The surface covered by this nanobody consisted mostly of β-strands and their adjoining loops, with a mixture of aromatic, aliphatic and charged side chains. It belonged to a surface-adhesin protein E-like domain-containing protein from Acinetobacter.

The target sequence, possibly one domain of that protein: MSRVFLALILCSVCSVQASEWEYLGETNEFKYELDKQAIRKVATGYSTVGNNVTQFWVKKVVINDLSKDGLGIGDHTKTLLHINCNADLLGFKTEIKYKGTRVIDSYTAPYVKMEPIVPDTIGSSLAKVICN

The starting binder: QVQLQESGGGLVQPGGSLRLSCAASGRTFGILAMSWFRQAPGKEREFVAVAQVIKGRTFYADSVQGRFTVSRDDAKNTVYLQMNSLKPEDTAVYYCAIDLEDDDSPEFAYWGQGTQVTVSS

This is the structural model for those sequences.
Amino acid sequence: MSRVFLALILCSVCSVQASEWEYLGETNEFKYELDKQAIRKVATGYSTVGNNVTQFWVKKVVINDLSKDGLGIGDHTKTLLHINCNADLLGFKTEIKYKGTRVIDSYTAPYVKMEPIVPDTIGSSLAKVICN
Amino acid sequence: QVQLQESGGGLVQPGGSLRLSCAASGRTFGILAMSWFRQAPGKEREFVAVAQVIKGRTFYADSVQGRFTVSRDDAKNTVYLQMNSLKPEDTAVYYCAIDLEDDDSPEFAYWGQGTQVTVSS
């Protein structure tokens, strides 16, 4: 007696390896999520000397069709950020734009410019979650 | 497990030119940017140039703008730095760096071993 359906069931399970995105908040145009599994310490800037900062990914999902950058509802960007919890500084390193699952653009900053975290912004919400 | 190999460094007179190459091998999926940095003795490593992969945009440090050109050969996963009008201040070890979408390194980027450029008469 053949057990053909058993092989198909096993194959469908092997694709689960995705990051786990946690809801951070919304604006009228975007939903923001954090990849809690990709939070890690990295060296500051491009020097091997200096204090480590915390690196993490934020996903920004289009929820309103006002975008003019080629992204529609359900498309997203991922932003790689650095935070210095001791100094309350936040910096931008990389942005990747997705149409569905396809990368359509990316940008890596020449250096991470660390700036003060502005109260009552997504940055301050990130600080509460990351630096807690 | 990405490996970077720089080449093309050497000794050159002021006003001369050199072309650096950096080839990436191993796990090269998801390369977002390929960059050049340099470090002179007693100084911190500094940015020189970057080639963005998706739209091919390039950016340069002010100190090299107009003299240096970064380019890529996508088929070979290779970035180049054409250095013209070289000055003694350009003397440094030049490092290649790449940024990966799925980066598991504890460092800021994957780094090459460096190639020495010396500008001296």

All structures, and all gains or losses in binding, were computed rather than measured. Residues were numbered sequentially along each chain, without an antibody numbering scheme.

At the start, the binder's CDR2 loop lay against target residues V103 to T108, while CDR3 reached target Y46, K93 and Y98. Framework aromatics took part too, with binder F37 and W111 against target Y46 and binder F47 against target P110.

Step 1 combined I54Y in CDR2 with E101G and F108Y in CDR3, and gave a predicted loss. Binder I54 had rested on target V103, I104 and D105, binder E101 had hydrogen-bonded to target Y98, and binder F108 had touched target Y46 and K93. The variant could not be placed reliably, so its contacts were unknown. Glycine could not have kept the side-chain hydrogen bond, but either tyrosine might also have been responsible.

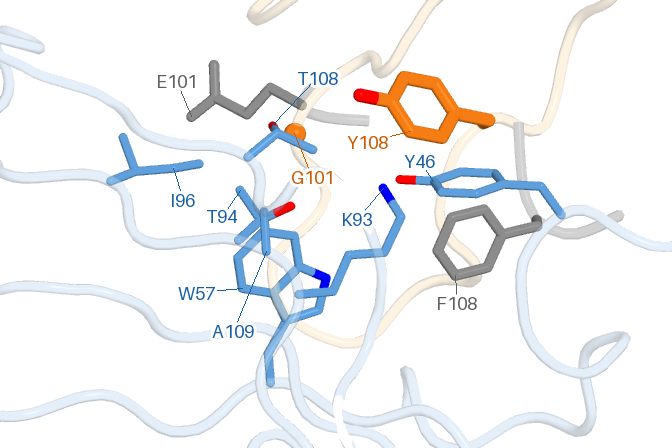
F108Y and E101G laid onto the earlier pose near target Y46, K93 and I96, with old side chains gray, new ones orange and target residues blue. In every panel, a dashed line is a polar contact in that particular model; the text goes by what most predictions agree on, which may be fewer bonds.

In step 2, I54Q alone brought a large predicted loss against the starting design. The replacement put a flexible, polar amide where a branched hydrocarbon had met target V103, I104 and D105. No dependable pose emerged, but glutamine plausibly suited the two aliphatic neighbours poorly, since an amide is costly to bury without hydrogen-bond partners.

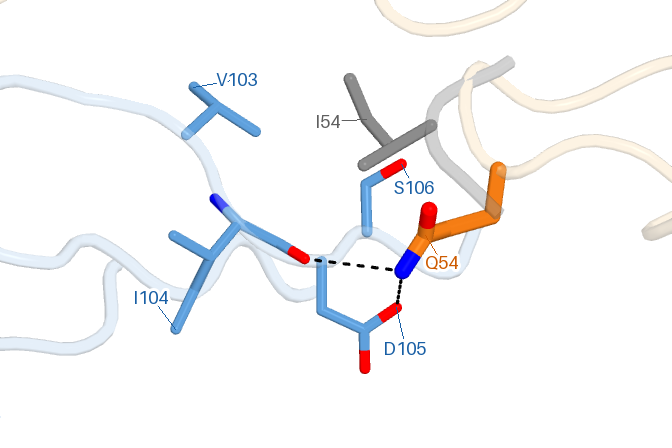
I54Q beside target V103, I104, D105 and S106.

Step 3 made the CDR3 replacement E107Q, and a predicted gain made this the best design so far. The glutamate had only grazed target V42, and the glutamine had no lasting contact. The binder shifted, however: its E101 gained a salt bridge to target K78, and its F108 moved from target Y46 and K93 to W57 and T94. Removing a negative charge at nearly constant size apparently helped through the seating of the loop as a whole.

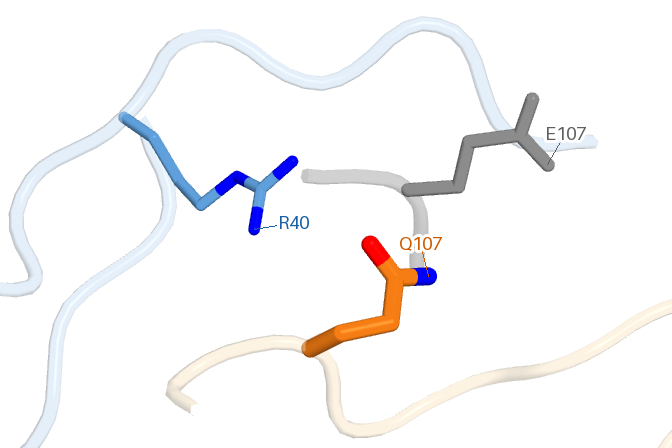
E107Q near target R40, with the old binder laid onto the new pose.

Step 4 added K55R, E101D and P106W to that design, and the predicted loss was large. Binder K55 had formed a salt bridge with target D105, binder E101 had engaged target K78 and Y98, and binder P106 had brushed target A38 and R40. The first two replacements kept charge but altered reach, while the third put a bulky ring into CDR3. Without a trustworthy pose or single replacements, these effects could not be separated.

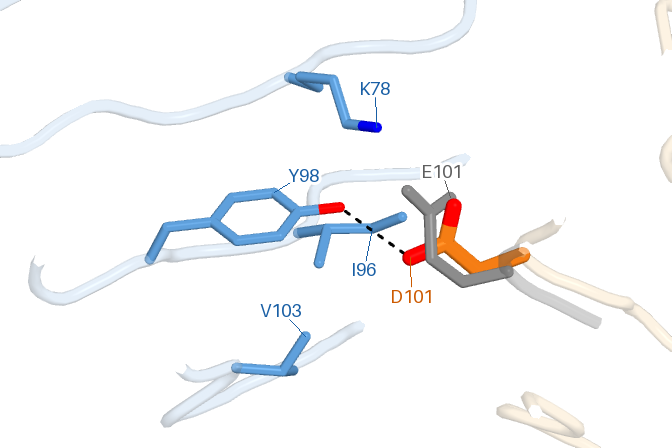
E101D with target K78, I96, Y98 and V103.

F29S, D99L and E101D, tried in step 5, also produced a large predicted loss. Binder F29 in CDR1 had made no persistent contact, whereas binder D99 had hydrogen-bonded to target T108, which a leucine side chain could not do. The shorter aspartate at binder position 101 may have fallen short of target K78 and Y98. The pose was uncertain, though, and E101D was never tested alone.

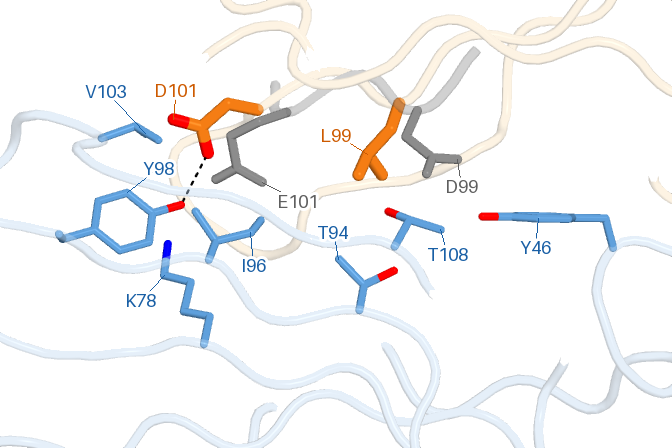
E101D and D99L among target residues including K78, Y98 and T108.

Step 6 introduced Q52L, E101V and P106S, with a large predicted loss. Binder Q52 had lain against target Y107 and hydrogen-bonded to the backbone of target T108, a natural role for an amide beside a strand. Leucine lacked that polar group, valine could not reproduce the salt bridge of binder E101, and serine removed proline's restraint on the loop. Any of these could have mattered, and the variant had no reliable pose.

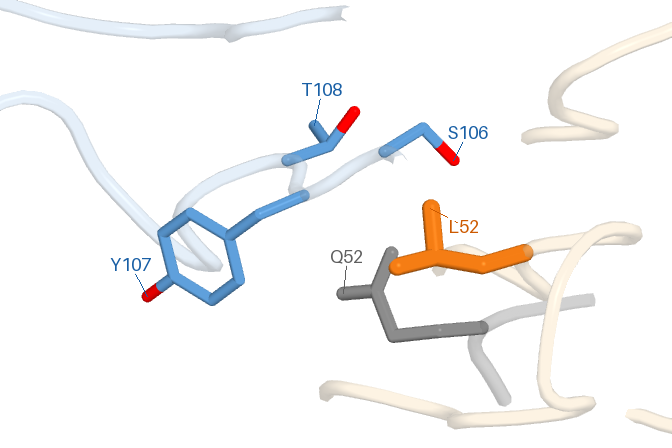
Q52L alongside target S106, Y107 and T108.

Step 7 tested A97M at the base of CDR3, and the result was a large predicted loss. The alanine had no stable target contact, and the methionine variant could not be positioned with confidence, so contacts offered no explanation. The longer side chain may not have fitted this particular arrangement of the interface.

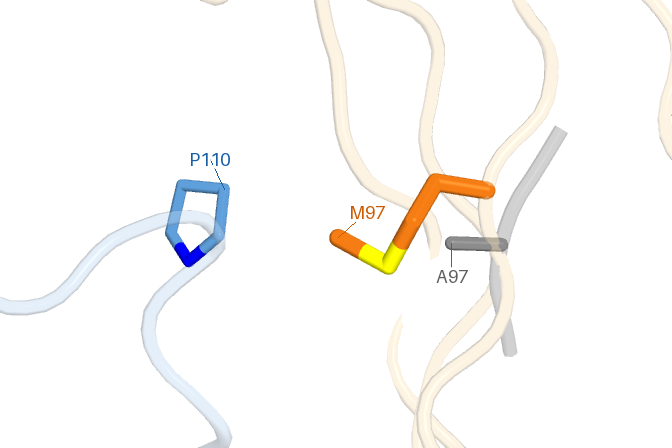
A97M near target P110.

In step 8, P106D and Q107E led to a predicted loss. Binder P106 had lightly touched target A38 and R40, binder Q107 had no regular partner, and the new contacts could not be established. The pair added two negative charges to CDR3 and reversed step 3, which probably accounted for some of the loss.

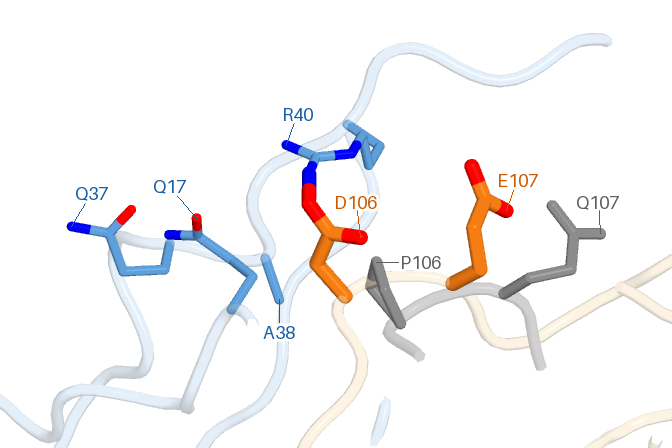
P106D and Q107E with target Q17, Q37, A38 and R40.

Step 9 paired P106T with A109E and yielded a predicted gain, so both were carried forward. Where proline had made only glancing contact, binder T106 hydrogen-bonded to target R40, formed a backbone-to-backbone bond with target Q17, and nestled against target Q17, A18, Q37 and A38. Unlike proline, threonine offered both a backbone NH and a hydroxyl. Binder E109 formed a salt bridge with target K93, where alanine had lacked a partner, and binder Q107 gained a hydrogen bond to target R40. Both replacements looked useful, but their shares of the gain were unknown.

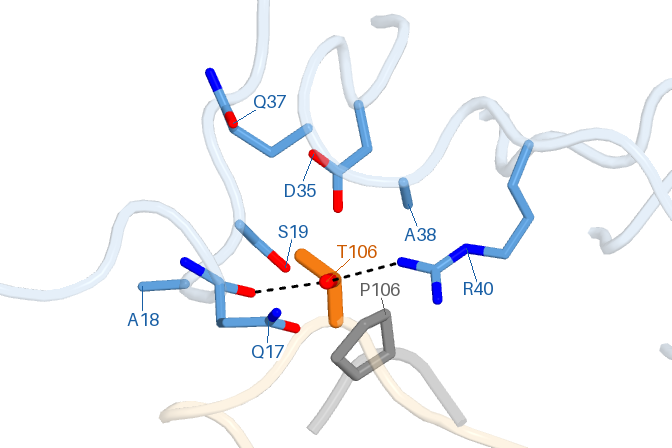
P106T among target residues including Q17, A18, Q37, A38 and R40.

With F108T in step 10 came a predicted gain and a new best design so far. The phenylalanine had contacted target W57, L80, T94 and I96, yet the threonine held no consistent contact. The pose shifted, bringing binder A33, F37 and F47 against target T108, P110 and Y111, respectively. In exchange, binder L32 left target I96, binder I54 left target I104, and binder K55 lost its salt bridge to target D105. The ring, although well packed, may have held the binder away from a better overall fit.

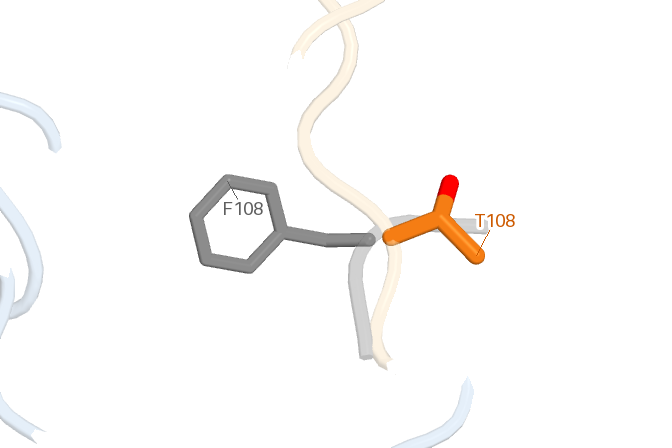
F108T, with the old binder laid onto the new pose and no target residue near enough to draw.

Step 11, S35E with S105G, ended in a large predicted loss. Binder S35 had just reached target P110, and binder S105 had made a backbone hydrogen bond with target W57. No convincing pose was found. Glutamate may have forced a charge into the nonpolar packing around target P110, or glycine may have loosened CDR3.

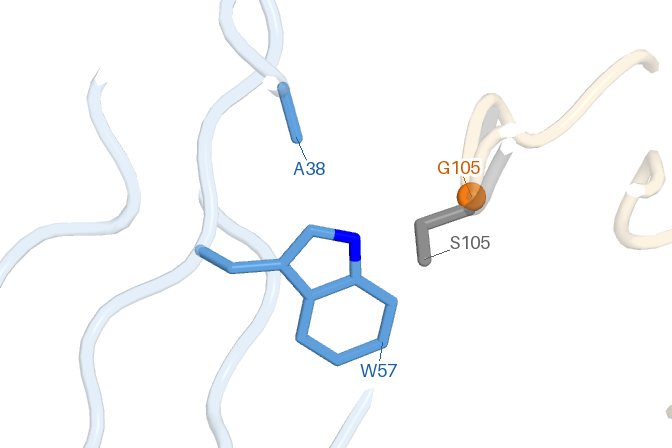
S105G laid onto the earlier pose near target A38 and W57.

Step 12 brought in L32N, D104N and S105N, which left predicted binding essentially unchanged and were not kept. Binder position 32 remained marginal, still skimming target T108, and binder N105 preserved the backbone bond with target W57. Binder position 104 exchanged a salt bridge to target R40 for a backbone hydrogen bond with the same residue. That charge pair therefore seemed dispensable, at least in this combination.

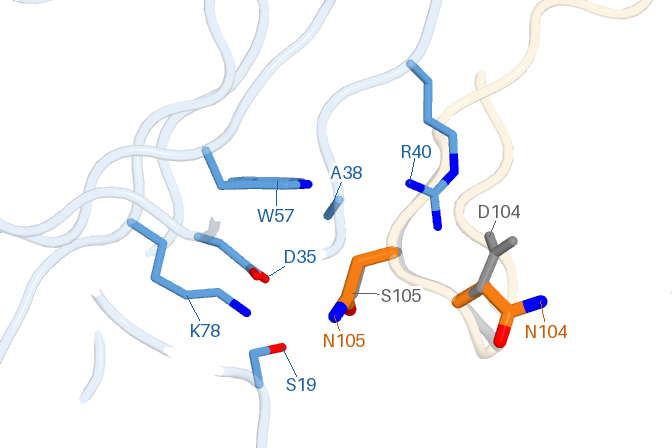
S105N and D104N near target A38, R40 and W57.

Step 13 combined K55N, A97M and E101L for a predicted gain, and all three entered the best design so far. Binder K55 had merely leaned on target D105, whereas N55 hydrogen-bonded to it and to the backbone of target S106. Binder R57 lost its own bonds to those two residues, and binder D104 gained a backbone bond with target R40. Binder L101 lay against target W57 as the glutamate had, presumably a better match for an aromatic ring.

Binder M97 reached target P110, which alanine had not. The same replacement had caused a large predicted loss in step 7, so its effect appeared to depend on context. The shift in step 10 may have made room for it, or its two companions may have outweighed a remaining cost.

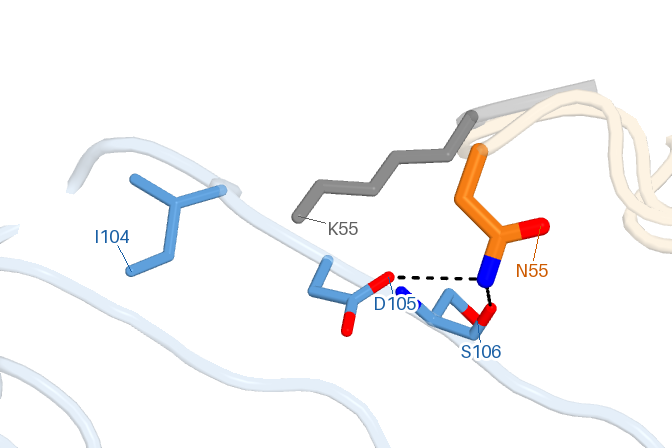
K55N beside target I104, D105 and S106.

For I54V, N55I and L101A in step 14, the outcome was a predicted loss. Binder V54 still touched target S106 but no longer D105, and binder I55 contacted both without the asparagine's hydrogen bonds. Binder A101 fell short of target W57. Elsewhere, binder S105 met target A38, but binder F37 left target Y46 and binder D104 lost its backbone bond with target R40. Reduced packing and missing hydrogen bonds were both plausible causes.

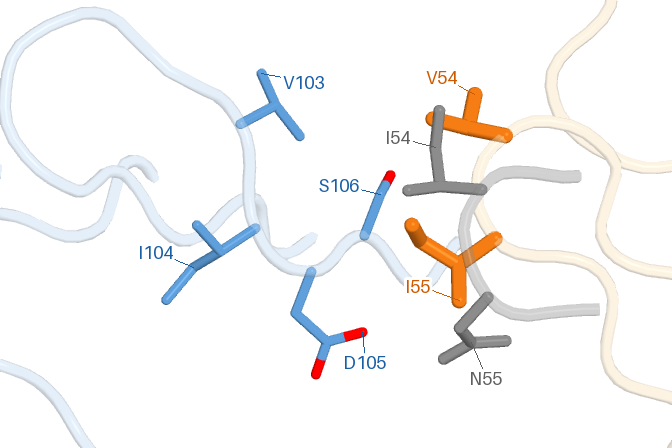
N55I and I54V with target V103, I104, D105 and S106.

Step 15 made the single replacement M97W and incurred a large predicted loss. Tryptophan still touched target P110, and binder L32, D99 and Q107 even gained contacts with target T108. However, binder A33 lost its packing there, and binder E109 and W111 both lost hold of target G45. The rigid ring probably disturbed neighbours that the slimmer, flexible methionine had accommodated.

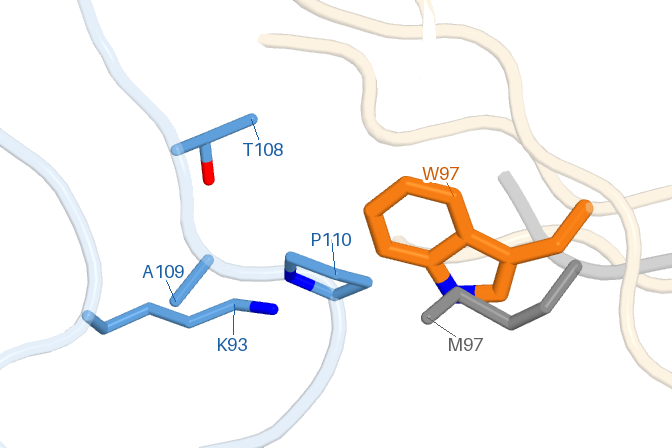
M97W near target K93, T108, A109 and P110.

In step 16, Q107H gave a predicted loss. Histidine kept the glutamine's backbone hydrogen bond with target Q55 and its packing against target L80, and it added contact with target K93. It lacked the hydrogen bond to target T94, which suggested that the amide's reach and geometry mattered more than the extra packing.

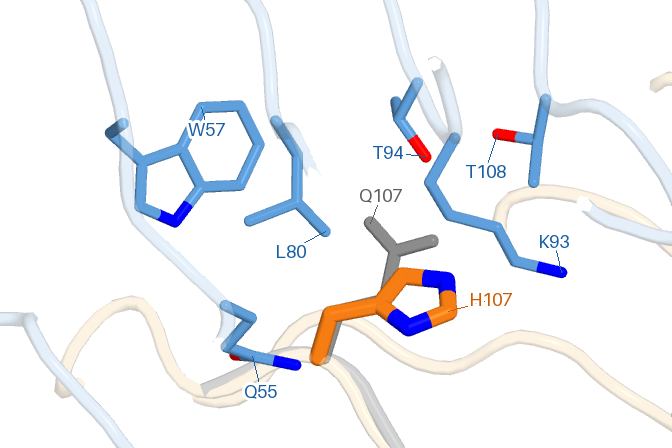
Q107H among target residues including Q55, L80, K93 and T94.

The best design overall was that of step 13, a large predicted gain over the start with a confidently modelled interface. It carried K55N, A97M, E101L, P106T, E107Q, F108T and A109E.

Its sequence: QVQLQESGGGLVQPGGSLRLSCAASGRTFGILAMSWFRQAPGKEREFVAVAQVINGRTFYADSVQGRFTVSRDDAKNTVYLQMNSLKPEDTAVYYCMIDLLDDDSTQTEYWGQGTQVTVSS

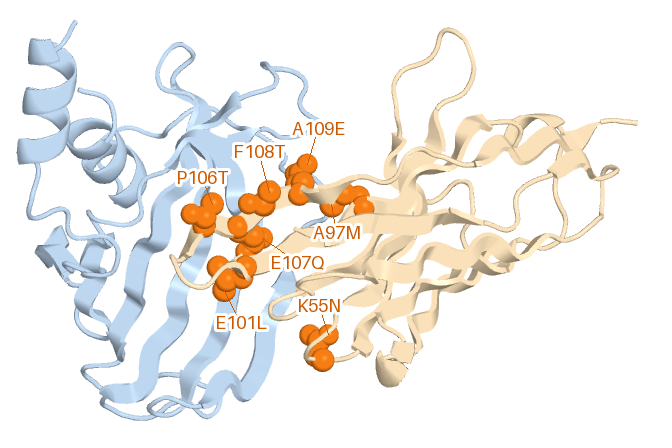
The whole final complex, with the target pale blue, the binder pale orange and side chains that differ from the start as orange spheres.

Along the target strand from D105 to T108, the predictions favored a CDR2 that mixed packing with hydrogen bonding: amides at binder positions 52 and 55 and isoleucine at 54, with binder F59 against target Y107. The target's loop residues G45, Y46, P110 and Y111 were met by nonpolar side chains, namely binder F37, F47, V50, M97 and W111. Of those five, only position 97 was varied, and methionine was favored there only alongside other replacements.

In CDR3, the favored design offered acidic D99 and E109 to target K93, leucine at 101 to target W57, threonine at 106 to target R40, and glutamine at 107 to target Q55, L80 and T94. Binder position 108 did better as a small threonine than as phenylalanine. The clearest things to avoid in the binder were glutamine at 54, tryptophan at 97, and glutamate or histidine at 107. More tentatively, because the evidence came from combined replacements, the predictions disfavored trading the polar side chains at binder positions 52, 55 and 99 for hydrocarbons.